A nanobody against a TRASH domain-containing protein

The surface this nanobody covers is a patch of strands, loops and a little helix on a TRASH domain-containing protein from Planctomycetia. Everything said here about structures and binding outcomes comes from computation, not measurement.

Target: MRQALLALTIAFGVTLVANAADAPKLEGIKCPVSQKPVAADHHVDHKEGHVYFCCPNCPKAFKANTEKFAAKANQQLFATGQFKQVACPFSGQPVKEHAEGNNAPGFCCENCLGKYNKADEAAQLEMVFADKPFAKGFEAKEAE

Starting nanobody: EVQLVESGGGLVQAGGSLRLSCVASGITIRRKAMAWYRQPPGNERDWVATITRAGTVYADSVKGRFTVSRDNAKNTLYLQMNSLEPEDTATYYCWDIPNKIWGQGTLVTVSS

The two are predicted to dock like this:
Amino acid sequence: MRQALLALTIAFGVTLVANAADAPKLEGIKCPVSQKPVAADHHVDHKEGHVYFCCPNCPKAFKANTEKFAAKANQQLFATGQFKQVACPFSGQPVKEHAEGNNAPGFCCENCLGKYNKADEAAQLEMVFADKPFAKGFEAKEAE
Amino acid sequence: EVQLVESGGGLVQAGGSLRLSCVASGITIRRKAMAWYRQPPGNERDWVATITRAGTVYADSVKGRFTVSRDNAKNTLYLQMNSLEPEDTATYYCWDIPNKIWGQGTLVTVSS
Repeated sequence: MRQALLALTIAFGVTLVANAADAPKLEGIKCPVSQKPVAADHHVDHKEGHVYFCCPNCPKAFKANTEKFAAKANQQLFATGQFKQVACPFSGQPVKEHAEGNNAPGFCCENCLGKYNKADEAAQLEMVFADKPFAKGFEAKEAE
Repeated sequence: EVQLVESGGGLVQAGGSLRLSCVASGITIRRKAMAWYRQPPGNERDWVATITRAGTVYADSVKGRFTVSRDNAKNTLYLQMNSLEPEDTATYYCWDIPNKIWGQGTLVTVSS
């Protein structure tokens, strides 16, 4: 009876393929340490996802000073689709307004969106993707 | 299949209290972003409260009177409504934020 062999092969293949098929899309994704393009084989577990890096040395730098790179790592978690936005990162209220652009965040009102749009890039990153606003506005994609 | 079923609505006098329940099936609500909305008669749905892993946030109109909680063992979201006013009369809905699923609704009527 070869049914058990087929089931084992399918389970093994599905497990490996499912992990590979579930990998985030990394096209255009930047390393939070170096800002260079990431490679799939350089990553660490962080929160309920994976943060990707450009080279073997950047994971070490990240682990040595996680707080320094937190906002960029969290932005990557959102940009790779590993986290969904569930609320305005400022108020915790429902999202009604979205900034323009790929992987742009949403906000509860025009005033919050306006505050975001007036800020420079560095401030935009921190006001949305620092650990506190990120925890308020974003949730890991449900795996179960 | 995800389902959300609200209950606990009814008629209550102004100043009274009610606790609404939202029983979830097909998902676990533990740490999941969930919300309560309400639809007053003849009006659009209004946001009432949101619960996330970061805590709870309330609309100004209910702050201090309403409390959201959950019982993970029963997979149930609660809305405790105190000091009810006639303006709180509405059909109340729970909302699964990431899956974008509405509950069926439960009617609350507050008489003066």

Numbering is sequential along each chain, with no antibody scheme. At the start, the binder's Ala33 (CDR1) and Ile97 (CDR3) lie against target Val86, while Val57 (CDR2) and framework Trp47 cover the target loop from Gly92 to Pro94. Binder Lys32 and Arg53 form salt bridges with target Glu142 and Glu48, respectively. Each variant is made from the working design, the best so far, and compared with it.

The first variant is A33S+T52R. Ala33 sits against target Val86 and makes a backbone hydrogen bond to Glu139; Thr52, in CDR2, grazes target Val86 and Lys136. The modelled interface deteriorates sharply, and no reliable pose emerges. A hydroxyl beside valine or a bulky cation beside lysine could be responsible, but the edits cannot be separated.

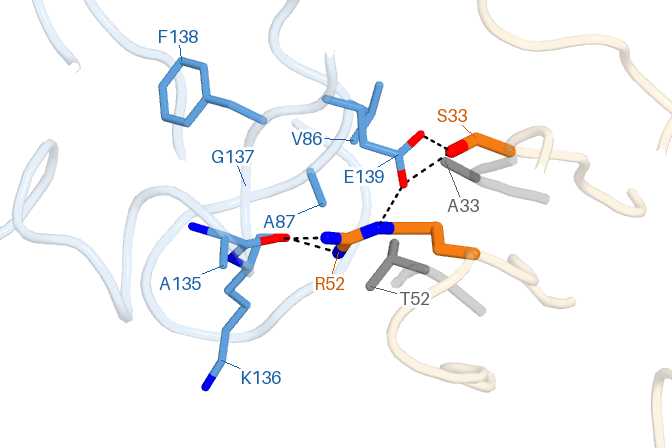
T52R and A33S near target Val86, Lys136 and Glu139, with old side chains gray, new ones orange and target residues blue. Each close-up shows one of several predicted models, with close polar atoms joined by dashes; the description keeps to bonds found in a majority of the models.

I97L rearranges the CDR3 side chain that rests on target Val86. Predicted binding is far weaker, with no convincing placement of the nanobody. Leucine is just as hydrophobic as isoleucine but branches farther from the backbone, so shape probably matters here.

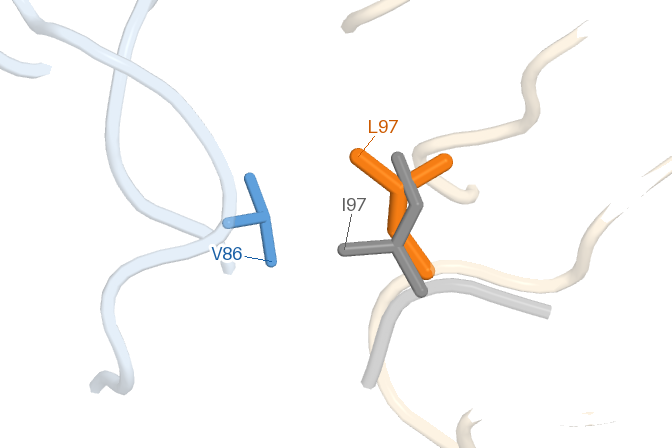
I97L beside target Val86.

V57G removes the CDR2 side chain lying over target Gly92. This variant underperforms badly in silico and finds no dependable pose. A target glycine leaves exposed backbone for valine to cover; losing that cover, and loosening the binder's own backbone, may explain the result.

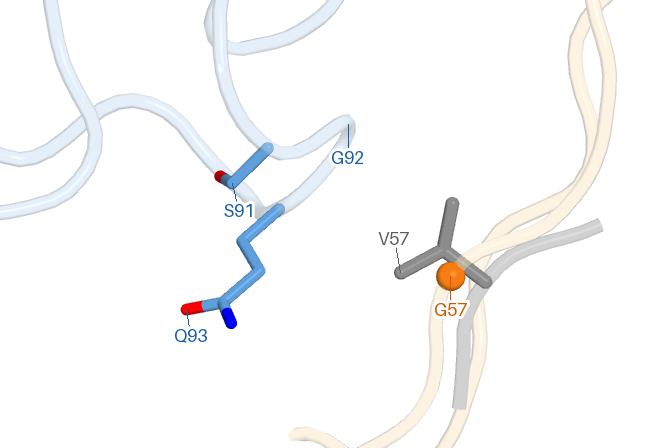
V57G with target Ser91, Gly92 and Gln93.

R31K+I97Q changes a CDR1 arginine that brushes target Glu139 and the isoleucine against target Val86. The modelled interface deteriorates greatly, leaving the pose uncertain. R31K preserves charge, so a polar amide facing valine is the likelier culprit, though neither edit is tested alone.

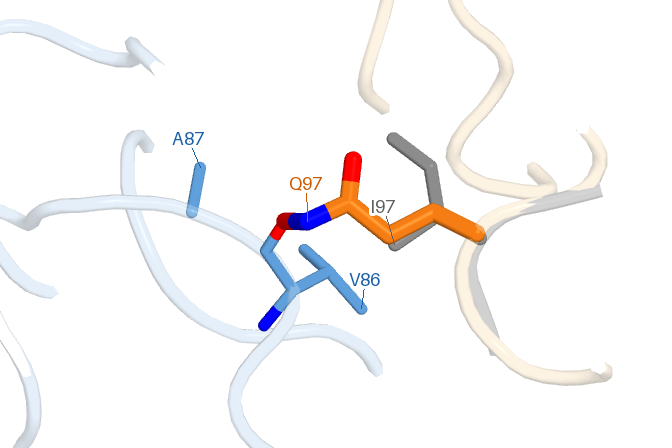
I97Q near target Val86 and Ala87.

R53W replaces the CDR2 arginine paired with target Glu48. Predicted binding becomes much weaker, and no trustworthy complex forms. Tryptophan cannot make the salt bridge, and its large rigid ring may not fit.

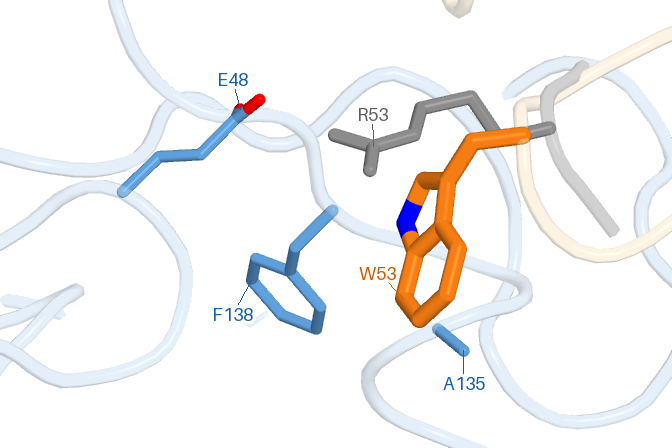
R53W among target Glu48, Ala135 and Phe138.

N99Y alters a CDR3 asparagine with no persistent target contact. In silico it underperforms by a wide margin, without a credible pose. No lost contact explains this; the ring might crowd the target or disturb the loop. The starting nanobody remains the working design.

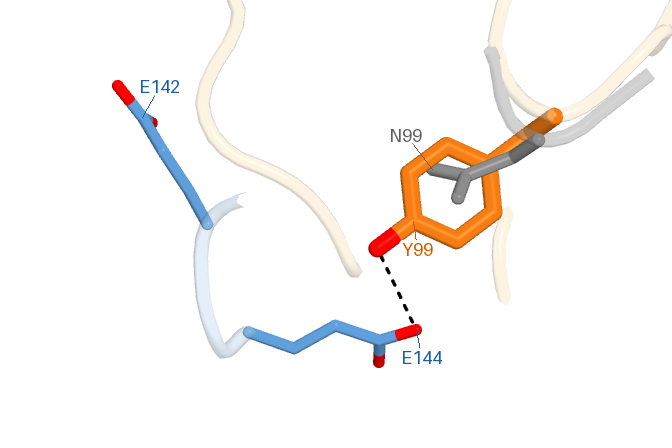
N99Y near target Glu142 and Glu144.

I27T+K32W edits CDR1, where Ile27 has no lasting contact and Lys32 pairs with target Glu142. The modelled interface improves, and both edits are kept. Thr27 stays clear of the target, Trp32 skims target Glu139 and Glu142, and binder Asn99 gains a hydrogen bond to Glu142. The lysine's salt bridge appears dispensable, but neither edit can claim the gain individually.

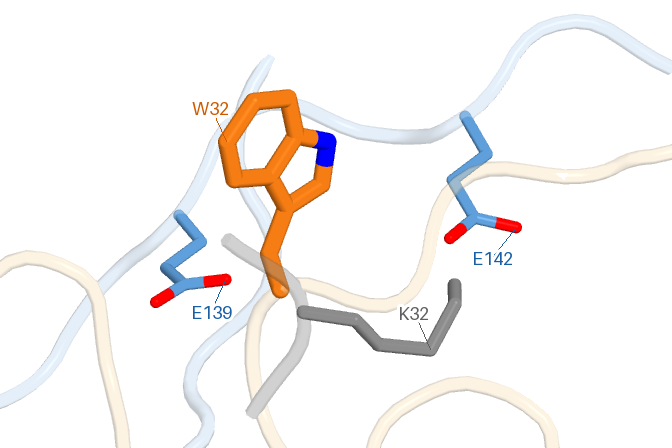
K32W with target Glu139 and Glu142.

T28M+I97V changes Thr28, in light contact with target Glu142, and Ile97, on target Val86. Predicted binding is stronger, so both enter the working design. Val97 still meets Val86, while Met28 makes no regular contact. Binder Arg30 gains a salt bridge to Glu142 as Asn99 loses its hydrogen bond. Valine keeps isoleucine's branching at the beta carbon, which may preserve the fit.

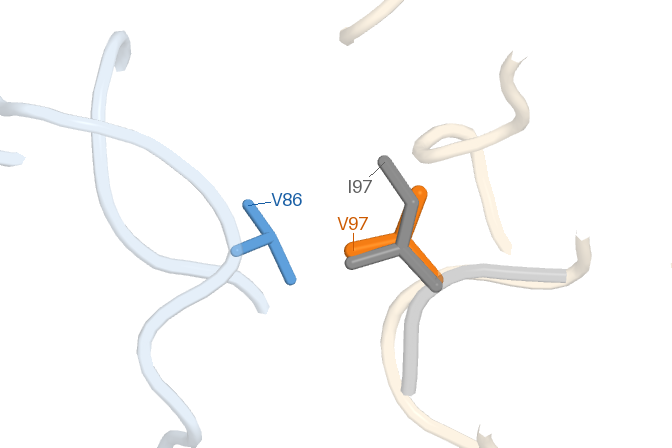
I97V against target Val86.

V97I restores isoleucine where valine touches target Val86. Predicted binding is about the same, and Val97 stays. Ile97 makes that contact too, and binder Arg30's salt bridge disappears at no evident net cost. Either beta-branched residue seems to serve, suggesting that the previous gain owed more to T28M, for reasons its contacts do not reveal.

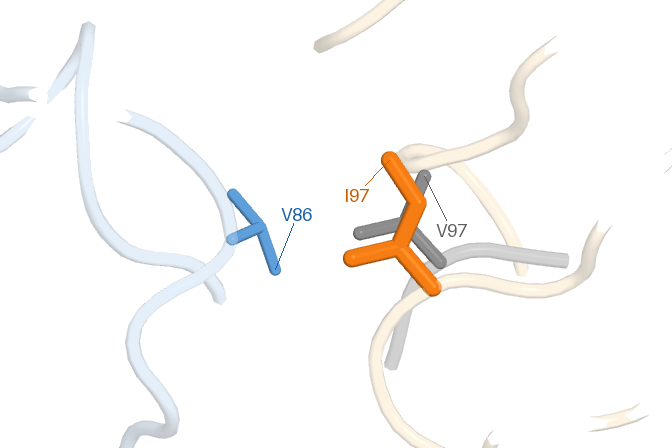
V97I against target Val86.

T52S takes a methyl group from the threonine that lightly touches target Val86, Ala135 and Lys136. The variant underperforms in silico and is dropped. Ser52 only brushes target Glu139, so threonine may fill a small gap that serine leaves open.

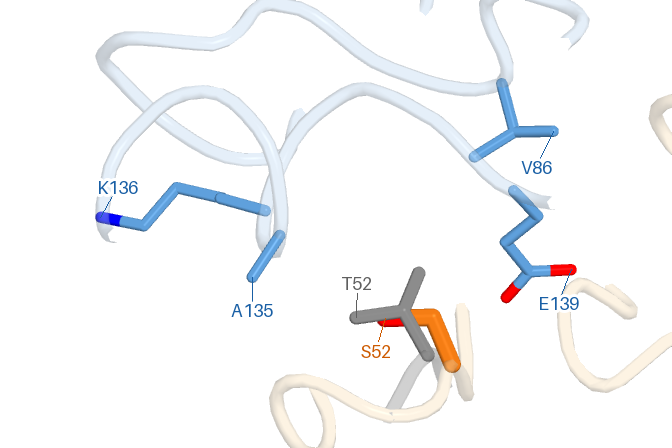
T52S amid target Val86, Ala135, Lys136 and Glu139.

P98Q replaces a CDR3 proline resting against target Val86. The modelled interface improves, and the edit is carried forward. Gln98 lies along target Lys84 and Glu139 and hydrogen-bonds to the backbone of Ala140, while binder Arg30 loses its salt bridge. Glutamine's reach and polar tip probably suit this exposed stretch of target backbone.

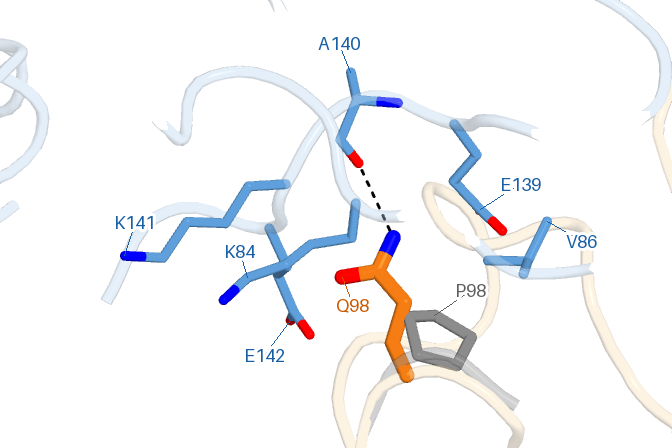
P98Q with target Lys84, Val86 and Glu139 through Glu142.

R53H swaps out the arginine bridging to target Glu48. The modelled interface is essentially unchanged, and the working design keeps Arg53. His53 leans on target Glu139 and makes a backbone hydrogen bond to it. Binder Arg31 takes over Glu48, while Trp32 settles against Glu142 and loses a backbone hydrogen bond to Glu139. These exchanges seem to balance out.

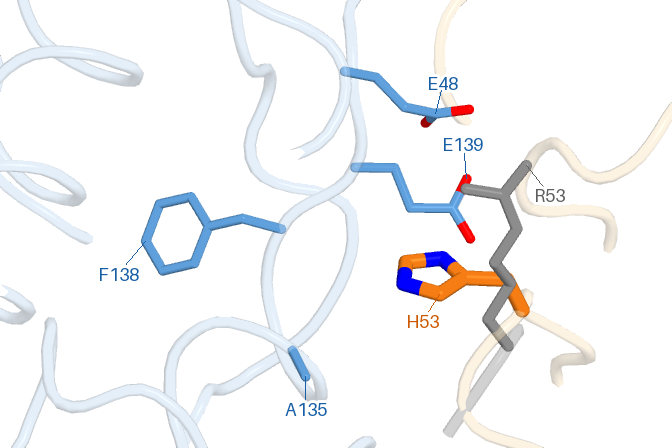
R53H among target Glu48, Ala135, Phe138 and Glu139.

Q98A shortens the glutamine that contacts target Lys84, Glu139 and the Ala140 backbone. Predicted binding is weaker, so Gln98 remains. Ala98 merely grazes target Val86, which supports the inference that glutamine's own contacts, beyond the removal of proline, provide the benefit.

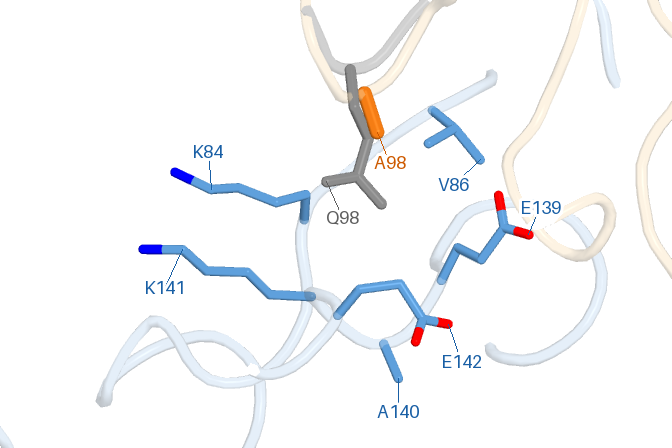
Q98A with target Lys84, Val86 and Glu139 through Glu142.

R53V puts a short hydrophobic residue in place of the arginine paired with target Glu48. The modelled interface deteriorates severely, and the edit is discarded. Val53 makes only faint contact with target Ala135. With histidine tolerated and tryptophan not, this position between acidic residues seems to prefer polar side chains that can carry positive charge.

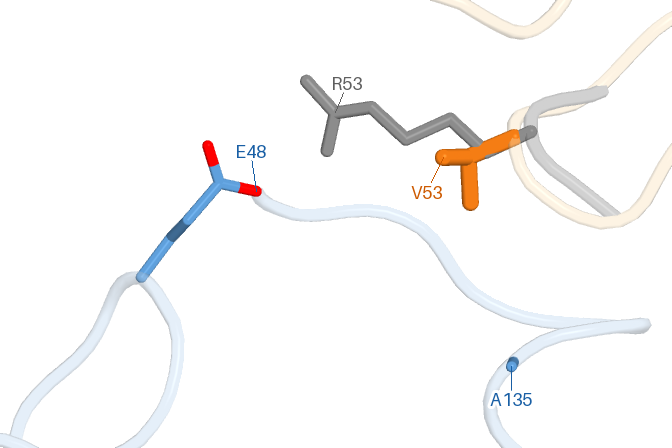
R53V near target Glu48 and Ala135.

N99R changes the asparagine that now just brushes target Glu142. This variant outperforms the working design in silico and replaces it. Arg99 lies along Glu142, forms a salt bridge with it and hydrogen-bonds to the target's Ala143 backbone. Binder Gln98 adds contacts with Val86 and Glu142, and a backbone hydrogen bond to Glu139 passes from Trp32 to Arg53. A flexible cation probably suits this acidic loop better than tyrosine, though tyrosine was tried in the starting design.

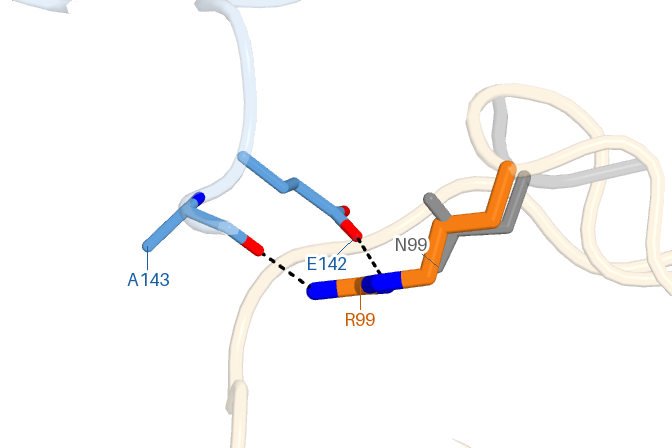
N99R with target Glu142 and Ala143.

The best design overall is I27T+T28M+K32W+I97V+P98Q+N99R. Its predicted binding is far stronger than the starting nanobody's, and its interface is modelled with confidence.

Final nanobody: EVQLVESGGGLVQAGGSLRLSCVASGTMIRRWAMAWYRQPPGNERDWVATITRAGTVYADSVKGRFTVSRDNAKNTLYLQMNSLEPEDTATYYCWDVQRKIWGQGTLVTVSS

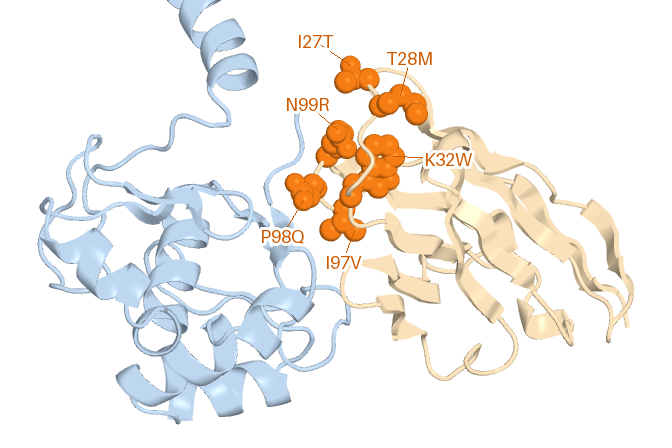
The final complex, with the target pale blue, the binder pale orange and side chains that differ from the start as orange spheres.

Against target Val86, the predictions favor compact nonpolar side chains: alanine at binder position 33 and valine or isoleucine at 97, with threonine nearby at 52. Binder Val57 covers target Gly92, and Trp47, never varied, covers Gln93 and Pro94.

Along the target's Glu139 to Ala143 stretch, the predictions favor long polar side chains, with glutamine at binder position 98 reaching the backbone and arginine at 99 pairing with Glu142. Position 53 takes arginine or histidine, and in the final model Arg53 lies against target Glu139. Binder Trp32 adds a backbone hydrogen bond to Glu142, while Asp96 sits near that same negative charge, a possible repulsion left untested.

The predictions argue against leucine at binder position 97, tryptophan or valine at 53, tyrosine at 99, and trimming the side chains at 52, 57 or 98. Serine at 33, arginine at 52 and glutamine at 97 are also suspect, though each was tried only alongside another edit.